The target is the Activator of Hsp90 ATPase homologue 1/2-like C-terminal domain-containing protein from Alphaproteobacteria: MSNPAEYVFEREFNAPRSLVWKAWTDPELLARWYGPNIETKIHHFDLKPGGEWRNEMVMGEKSDHSVMKFQEVAPEEKIVWHHCSADKDWNIVSNPMMPNWPKVLHTTVTFEEAGGKTKVTLVQVPMDATPEENETFAKMMRGMDNGWGSGYKIIDQILDELQNG

The starting design is a 76-residue minibinder: MEEHIKEVREALKDFPDFEMEIIDDSNPDIVIVLLRNKKTGLGFFVVIKKDGRLQILGLPGHPEIDKIEDVLEILD

Predicted starting complex, target first:
Amino acid sequence: MSNPAEYVFEREFNAPRSLVWKAWTDPELLARWYGPNIETKIHHFDLKPGGEWRNEMVMGEKSDHSVMKFQEVAPEEKIVWHHCSADKDWNIVSNPMMPNWPKVLHTTVTFEEAGGKTKVTLVQVPMDATPEENETFAKMMRGMDNGWGSGYKIIDQILDELQNG
Amino acid sequence: MEEHIKEVREALKDFPDFEMEIIDDSNPDIVIVLLRNKKTGLGFFVVIKKDGRLQILGLPGHPEIDKIEDVLEILD
């Protein structure tokens, strides 16, 4: 019996916790980095337990929709959400591209002060996933460091702007 | 860029049920394609970067991969 898949990504940012928090919680900033180099529209952003972040990535005439359902919000310390695929009407659906992708990912982001810098830890774990769904997630995890990393490079630019602009 | 698009298209020869459609080539640094299995109707969006790296859209973290075959095998 294999262990459930768990994705962990840690990164230290050269900025105080309050600014790093802003990059994650200001939807205008979030839209710049969450879909790096892809037109991203945040249609709704209600940062509280029970609230939702409704996200669209626009690819020509096609779009990808996702809903993040916030579970926990501890200002400047922690955000927890359930990441779900959605249709154009914001109904939760199985991922339309990859049917063995886990239907819900439990996502935790923590922010720790580190000597004038901020350590961010992101953890994603499939919820109630079938063995096939866990296997699919595990296969795609290999690329997630570089994928999240691409967005995090834009966070670096945002933090530089906030501190030097 | 055209070279990297050709590489993806060449890989599809081993996956004859998949076809490629260019969705968005308006950004000079990337091309977005849809790779769709014509028997199932399922597909996925891929960003082809100028350096040849591939990024899967529609999944959290937007995973980067080196070889498109690794994803095509999951969907085949």

The site is rich in methionine. The binder's strands lie against the target's I38, M59, K62 and M97, while its second helix meets the target's M98, K139 and M140. Binder loop 57–62 reaches toward the target's H83, W101 and W148, and binder residues 63 and 64 run beside the target helix bearing G143.

All structures and all changes in binding described here are computed predictions, and none has been checked by measurement. Each candidate carries one or more swaps in the binder and is compared with the incumbent, the best design so far.

Q: In brief, what is the predicted binding consequence of L42T?

A: None to speak of. On the binder's third strand, L42 rests against the target's P99, whereas the shorter, more polar threonine finds no lasting partner. Binder L75 picks up the contact with that proline, which may compensate. The starting design remains the incumbent.

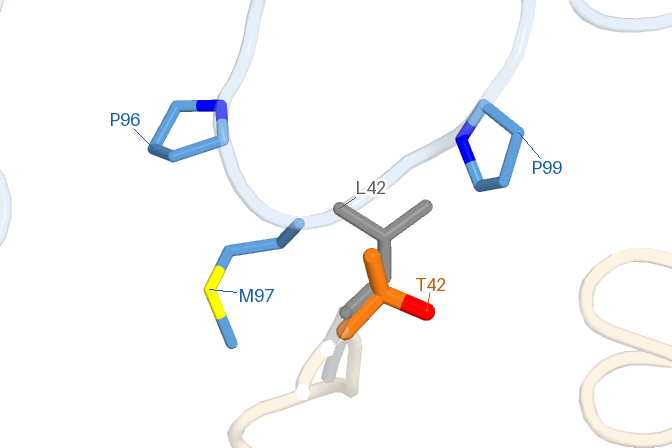
L42T beside the target's P96, M97 and P99, with the old side chain in gray, the new one in orange and target residues in blue. These views use one predicted model apiece and draw its polar contacts as dashes; the discussion ignores those that don't recur across predictions.

Q: What is P63V expected to do to binding?

A: It strengthens predicted binding. Valine, in the fifth strand, keeps proline's contacts with the target's M140 and G143 but not M144. Binder L34 and L42 gain the target's M97, and the binding loop trades some contacts. A plausible reason for the gain is that branched valine suits a strand better than proline does. P63V is carried forward.

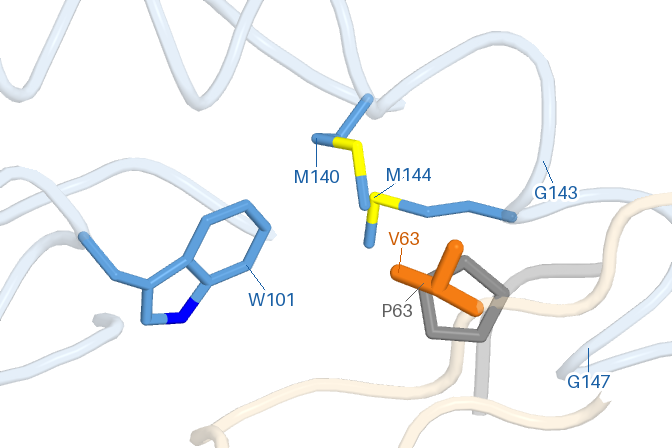
P63V with the target's W101, M140, G143 and M144.

Q: Is D24I predicted to harm or help the complex?

A: Harm it. D24, on the first strand, hydrogen-bonds to the backbone of the target's G60. Isoleucine can lean on the target's M59, but its side chain cannot make that bond. This loss, along with lost contacts to the target's M97, probably outweighs the new hydrogen bonds elsewhere. The swap is dropped.

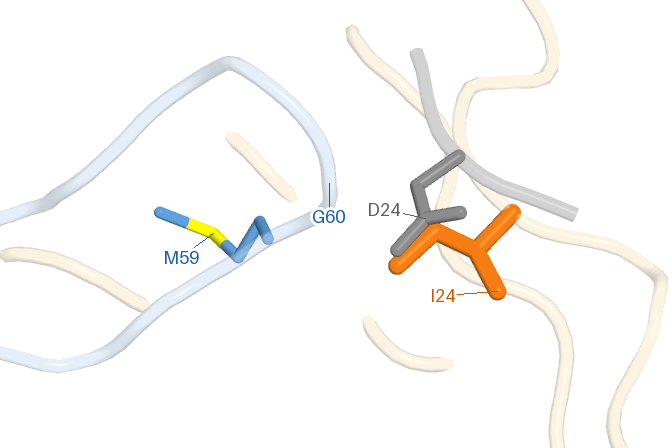
D24I next to the target's M59 and G60.

Q: How would you sum up the computed effect of R53A on binding?

A: Little change. R53, on the fourth strand, touches and hydrogen-bonds to the target's N146, but also sits near the target's positively charged K153. Alanine removes both the favorable contact and the likely repulsion, so the two may cancel. The incumbent keeps R53.

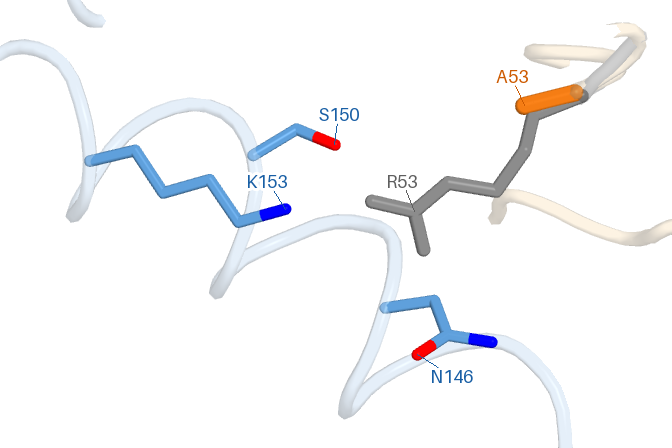
R53A near the target's N146, S150 and K153.

Q: What do V47L, P60G and G61T together do to modelled binding?

A: They strengthen it greatly in the model. In the loop, T61 hydrogen-bonds to the target's Q124 and W148 and touches M144, where glycine offered a backbone bond to H83. Binder G60 gives up proline's contacts with the target's H83, W101 and L105 and bonds to Q124 through its backbone. On the third strand, position 47 moves from the target's I38 to N37.

A more flexible loop may let threonine's hydroxyl reach its partners, but no single swap can take the credit. All three enter the incumbent.

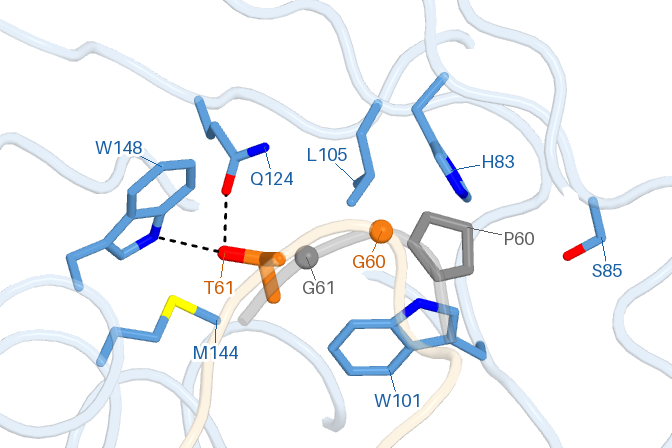
P60G and G61T among the target's H83, W101, Q124, M144 and W148.

Q: Is the combination of F44V, G60S and T61Y expected to be harmful or helpful?

A: Neither; it is predicted to be roughly neutral. Y61 trades threonine's partners for the target's Y34, M57, D64 and H83, with a hydrogen bond to D64. Binder S60 loses the backbone bond to the target's Q124, and V44, on the third strand, only grazes the target's M97 where phenylalanine met M98. Gains and losses seem to balance, and the incumbent stands.

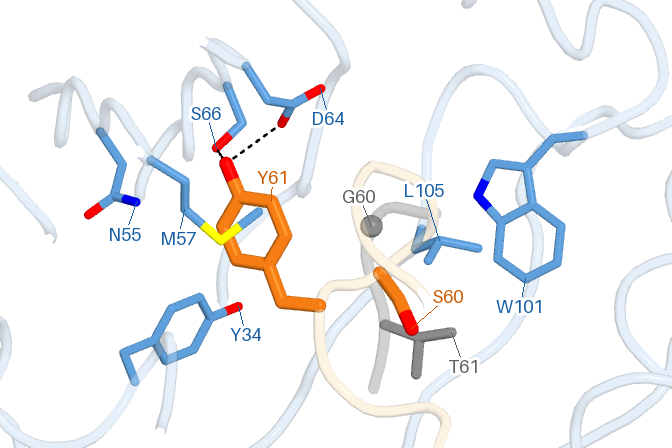
T61Y and G60S with the target's Y34, M57, D64 and W101, the old binder superimposed on the new pose.

Q: In brief, what is the predicted binding consequence of L75H?

A: Decline. L75, on the second helix, sits against the target's M98 and M140. Histidine keeps the first, touches the target's P99 and bonds to the backbone of M97, but leaves M140. The two methionines appear to prefer a greasy neighbor to a polar ring, even one that adds a hydrogen bond. L75 stays.

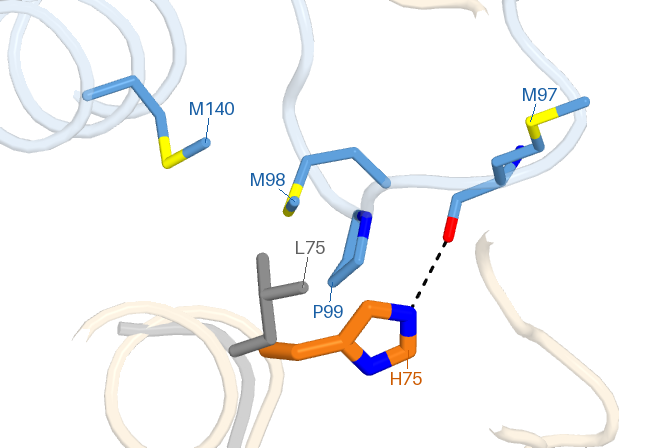
L75H beside the target's M97, M98, P99 and M140.

Q: What is E64K expected to do to binding?

A: It weakens predicted binding sharply. Both residues hold the fifth strand's backbone bond to the target's G143, but lysine merely touches the target's S150 where glutamate hydrogen-bonds to it. Binder Q55 also loses its bonds to the target's P36 and N37. The position seems to favor an acidic hydrogen-bond acceptor, which lysine cannot supply. E64 stays.

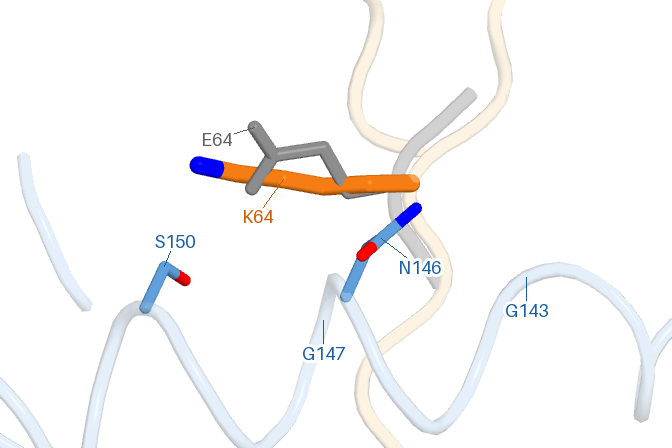
E64K along the target's G143, N146, G147 and S150.

Q: Is I23F predicted to harm or help the complex?

A: Neither. On the first strand, phenylalanine meets the target's M59 and K62 just as isoleucine does. Either hydrophobic side chain apparently covers this patch well enough, and the ring's extra bulk finds no new partner. The incumbent is unchanged.

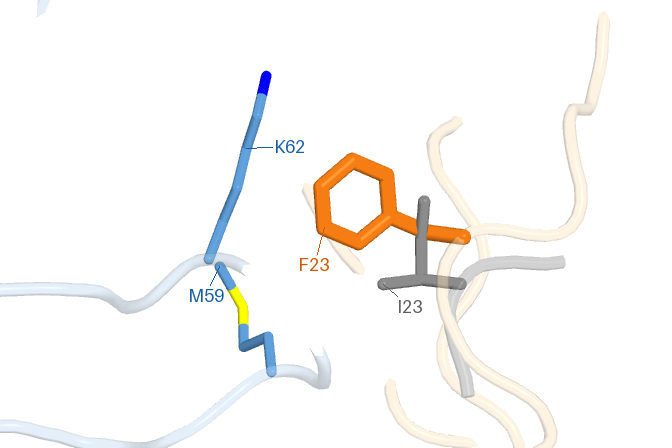
I23F against the target's M59 and K62.

Q: How would you sum up the computed effect of F44L on binding?

A: Improvement. Phenylalanine touches the target's M98, while leucine reaches both M98 and M140. Its strand neighbors gain too, with L42 meeting the target's M98 and N100 and F45 meeting M97, although binder G58, L59 and V71 lose contacts. Leucine may fit between the methionines more easily than a flat, rigid ring. F44L joins the incumbent.

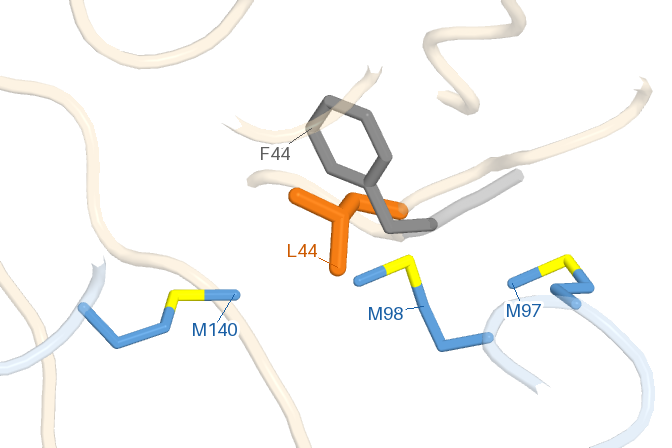
F44L with the target's M97, M98 and M140.

Q: What does F45Y do to modelled binding?

A: Nothing notable; predicted binding holds steady. Tyrosine keeps this third-strand position in touch with the target's M59, K62 and M97. The shared aromatic ring probably does the work, as the added hydroxyl gains no bond to the target. The incumbent keeps F45.

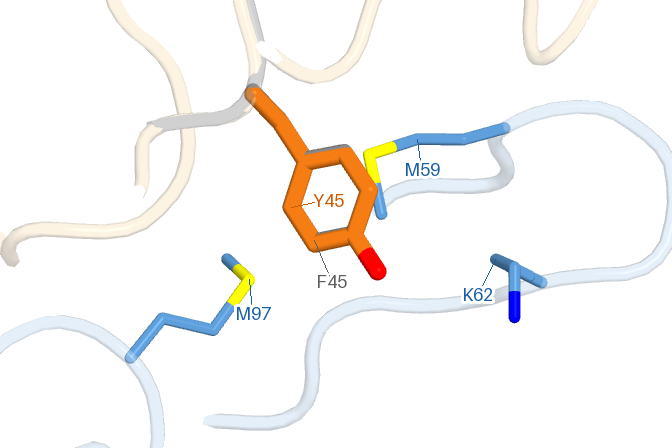
F45Y among the target's M59, K62 and M97.

Q: Is the combination of F45L, G60S and V63F expected to be harmful or helpful?

A: Very harmful, by prediction. L45 no longer reaches the target's K62, and binder I23 loses both M59 and K62. Binder S60 gains packing against the target's H83 and L105 but drops the bond to Q124. F63 meets the same target residues as valine: M140, G143 and M144. Losing the ring at 45 or crowding the target helix at 63 could be responsible, but the effects cannot be separated. None is kept.

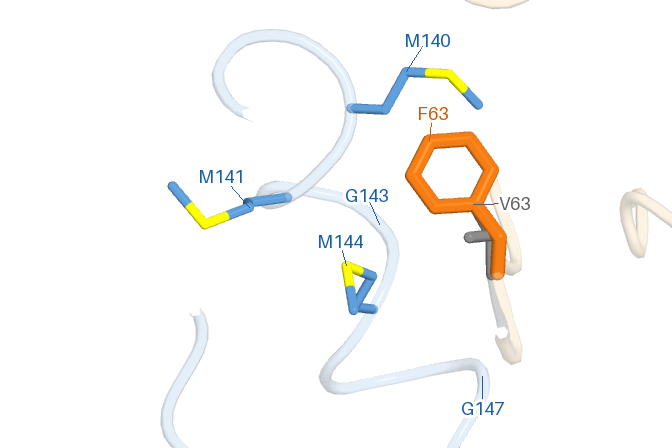
V63F beside the target's M140, G143, M144 and G147.

Q: In brief, what is the predicted binding consequence of I32W?

A: Decline. On the second strand, tryptophan keeps isoleucine's contact with the target's M59 and adds I38. However, binder I23 and L47 lose contacts, and D24 loses its bond to the backbone of the target's G60. The large ring may push its neighbors out of place. I32 stays.

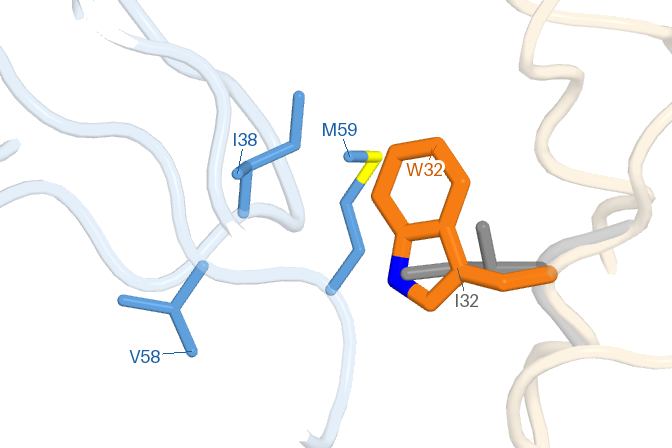
I32W near the target's I38, V58 and M59.

Q: What do L44F, Q55A and E64Q together do to modelled binding?

A: They weaken it in the model. F44 loses leucine's hold on the target's M98 and M140. A55, on the fourth strand, cannot make glutamine's hydrogen bonds to the target's N37 and P36 backbone. Q64 keeps the backbone bond to the target's G143 but loses the bond to S150. This agrees with the single swaps at 44 and 64, leaving the share due to Q55A unknown. The incumbent stands.

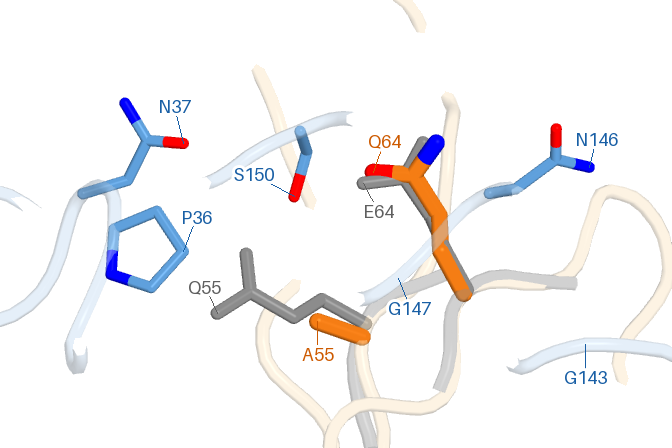
E64Q and Q55A with the target's P36, N37, G143, N146 and S150.

Q: Is H62M predicted to harm or help the complex?

A: Neither; it comes out about even. In the loop, H62 lies against the target's Y34, G147 and W148 and bonds to the backbone of Y34. Methionine forfeits that bond but extends the packing to the target's W33 and P36, which may repay the loss. H62 is retained.

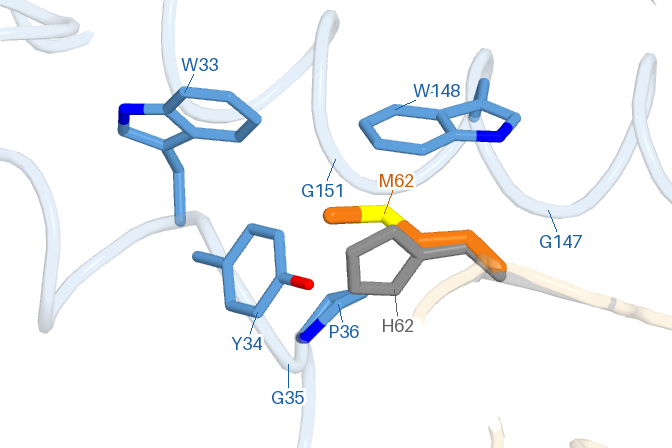
H62M among the target's W33, Y34, P36, G147 and W148.

Q: How would you sum up the computed effect on binding of R36K, F45V and E73V together?

A: Steep decline. The binder shifts on the target, and position 45 leaves the target's M59, K62 and M97 for G143. On the second helix, V73 cannot form glutamate's salt bridge with the target's R142. Position 36, on the second strand, has no stable target contact before or after. Loss of the ring or the salt bridge may unseat the binder, though neither is tested alone. All three swaps are dropped.

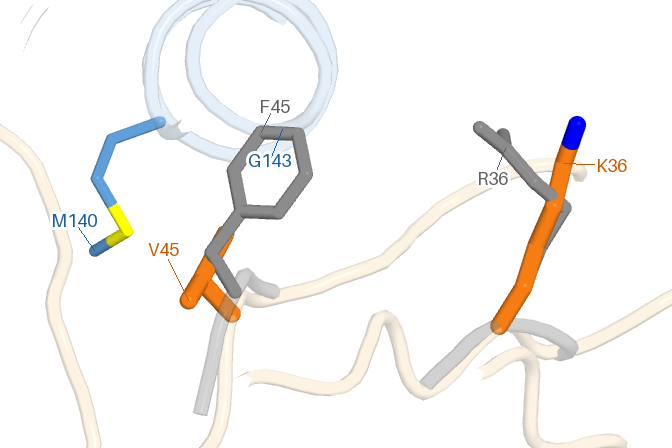
F45V and R36K with the target's M140 and G143, the old binder superimposed on the new pose.

Q: What is L47R expected to do to binding?

A: Very little; predicted binding stays level. Leucine touches the target's N37, while arginine lies against I38, and binder Q55 loses its bond to N37. Arginine's long hydrocarbon stem may stand in for leucine, suggesting a tolerant position. The incumbent keeps L47.

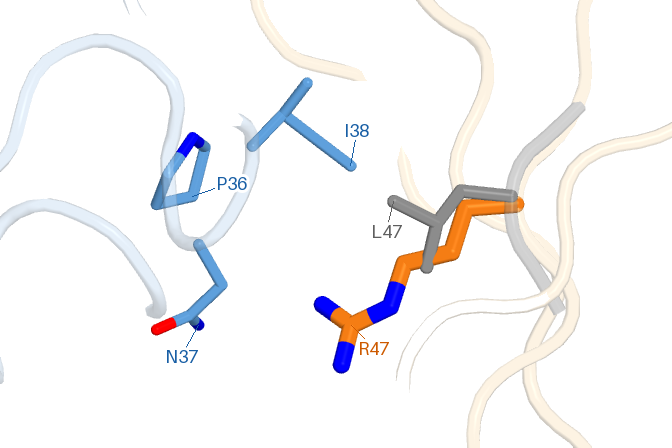
L47R beside the target's P36, N37 and I38.

The best design overall carries F44L, V47L, P60G, G61T and P63V. It ranks far above the start in predicted binding, and its interface is modelled with confidence.

Its sequence is: MEEHIKEVREALKDFPDFEMEIIDDSNPDIVIVLLRNKKTGLGLFVLIKKDGRLQILGLGTHVEIDKIEDVLEILD

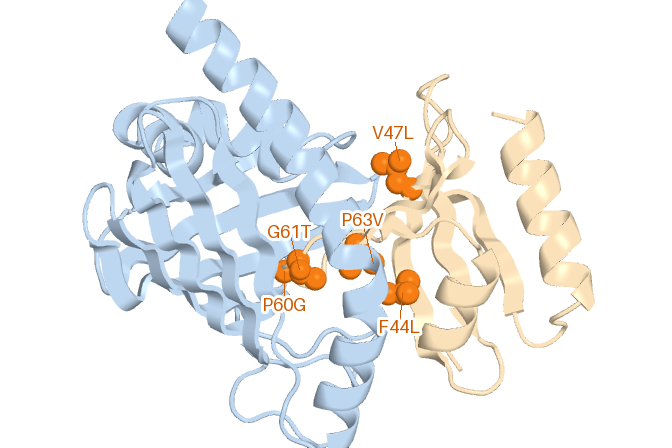
The whole final complex, with the target in pale blue, the binder in pale orange and side chains that differ from the start as orange spheres.

Against this target, the predictions favor well-fitted hydrophobic side chains on the methionines. In the binder, that means leucine at 44 for the target's M98 and M140, valine at 63 along the target helix, and isoleucine at 32 against M59. Binder position 45 accepts phenylalanine or tyrosine, while both candidates with a smaller residue there, each carrying other swaps, fare much worse.

The predictions also favor specific polar contacts: binder D24 to the backbone of the target's G60, and binder E64 to the target's S150. Binder G60 and T61, introduced together with L47, link the loop to the target's H83, Q124 and W148. Binder Q55 and E73 may be worth keeping, though the evidence comes only from combined swaps. Positions 23, 42, 47, 53 and 62 tolerate the alternatives tried.

The changes to avoid, on these predictions, are lysine at 64, isoleucine at 24, tryptophan at 32 and histidine at 75. Each makes some new contact with the target, yet appears to cost a more valuable one.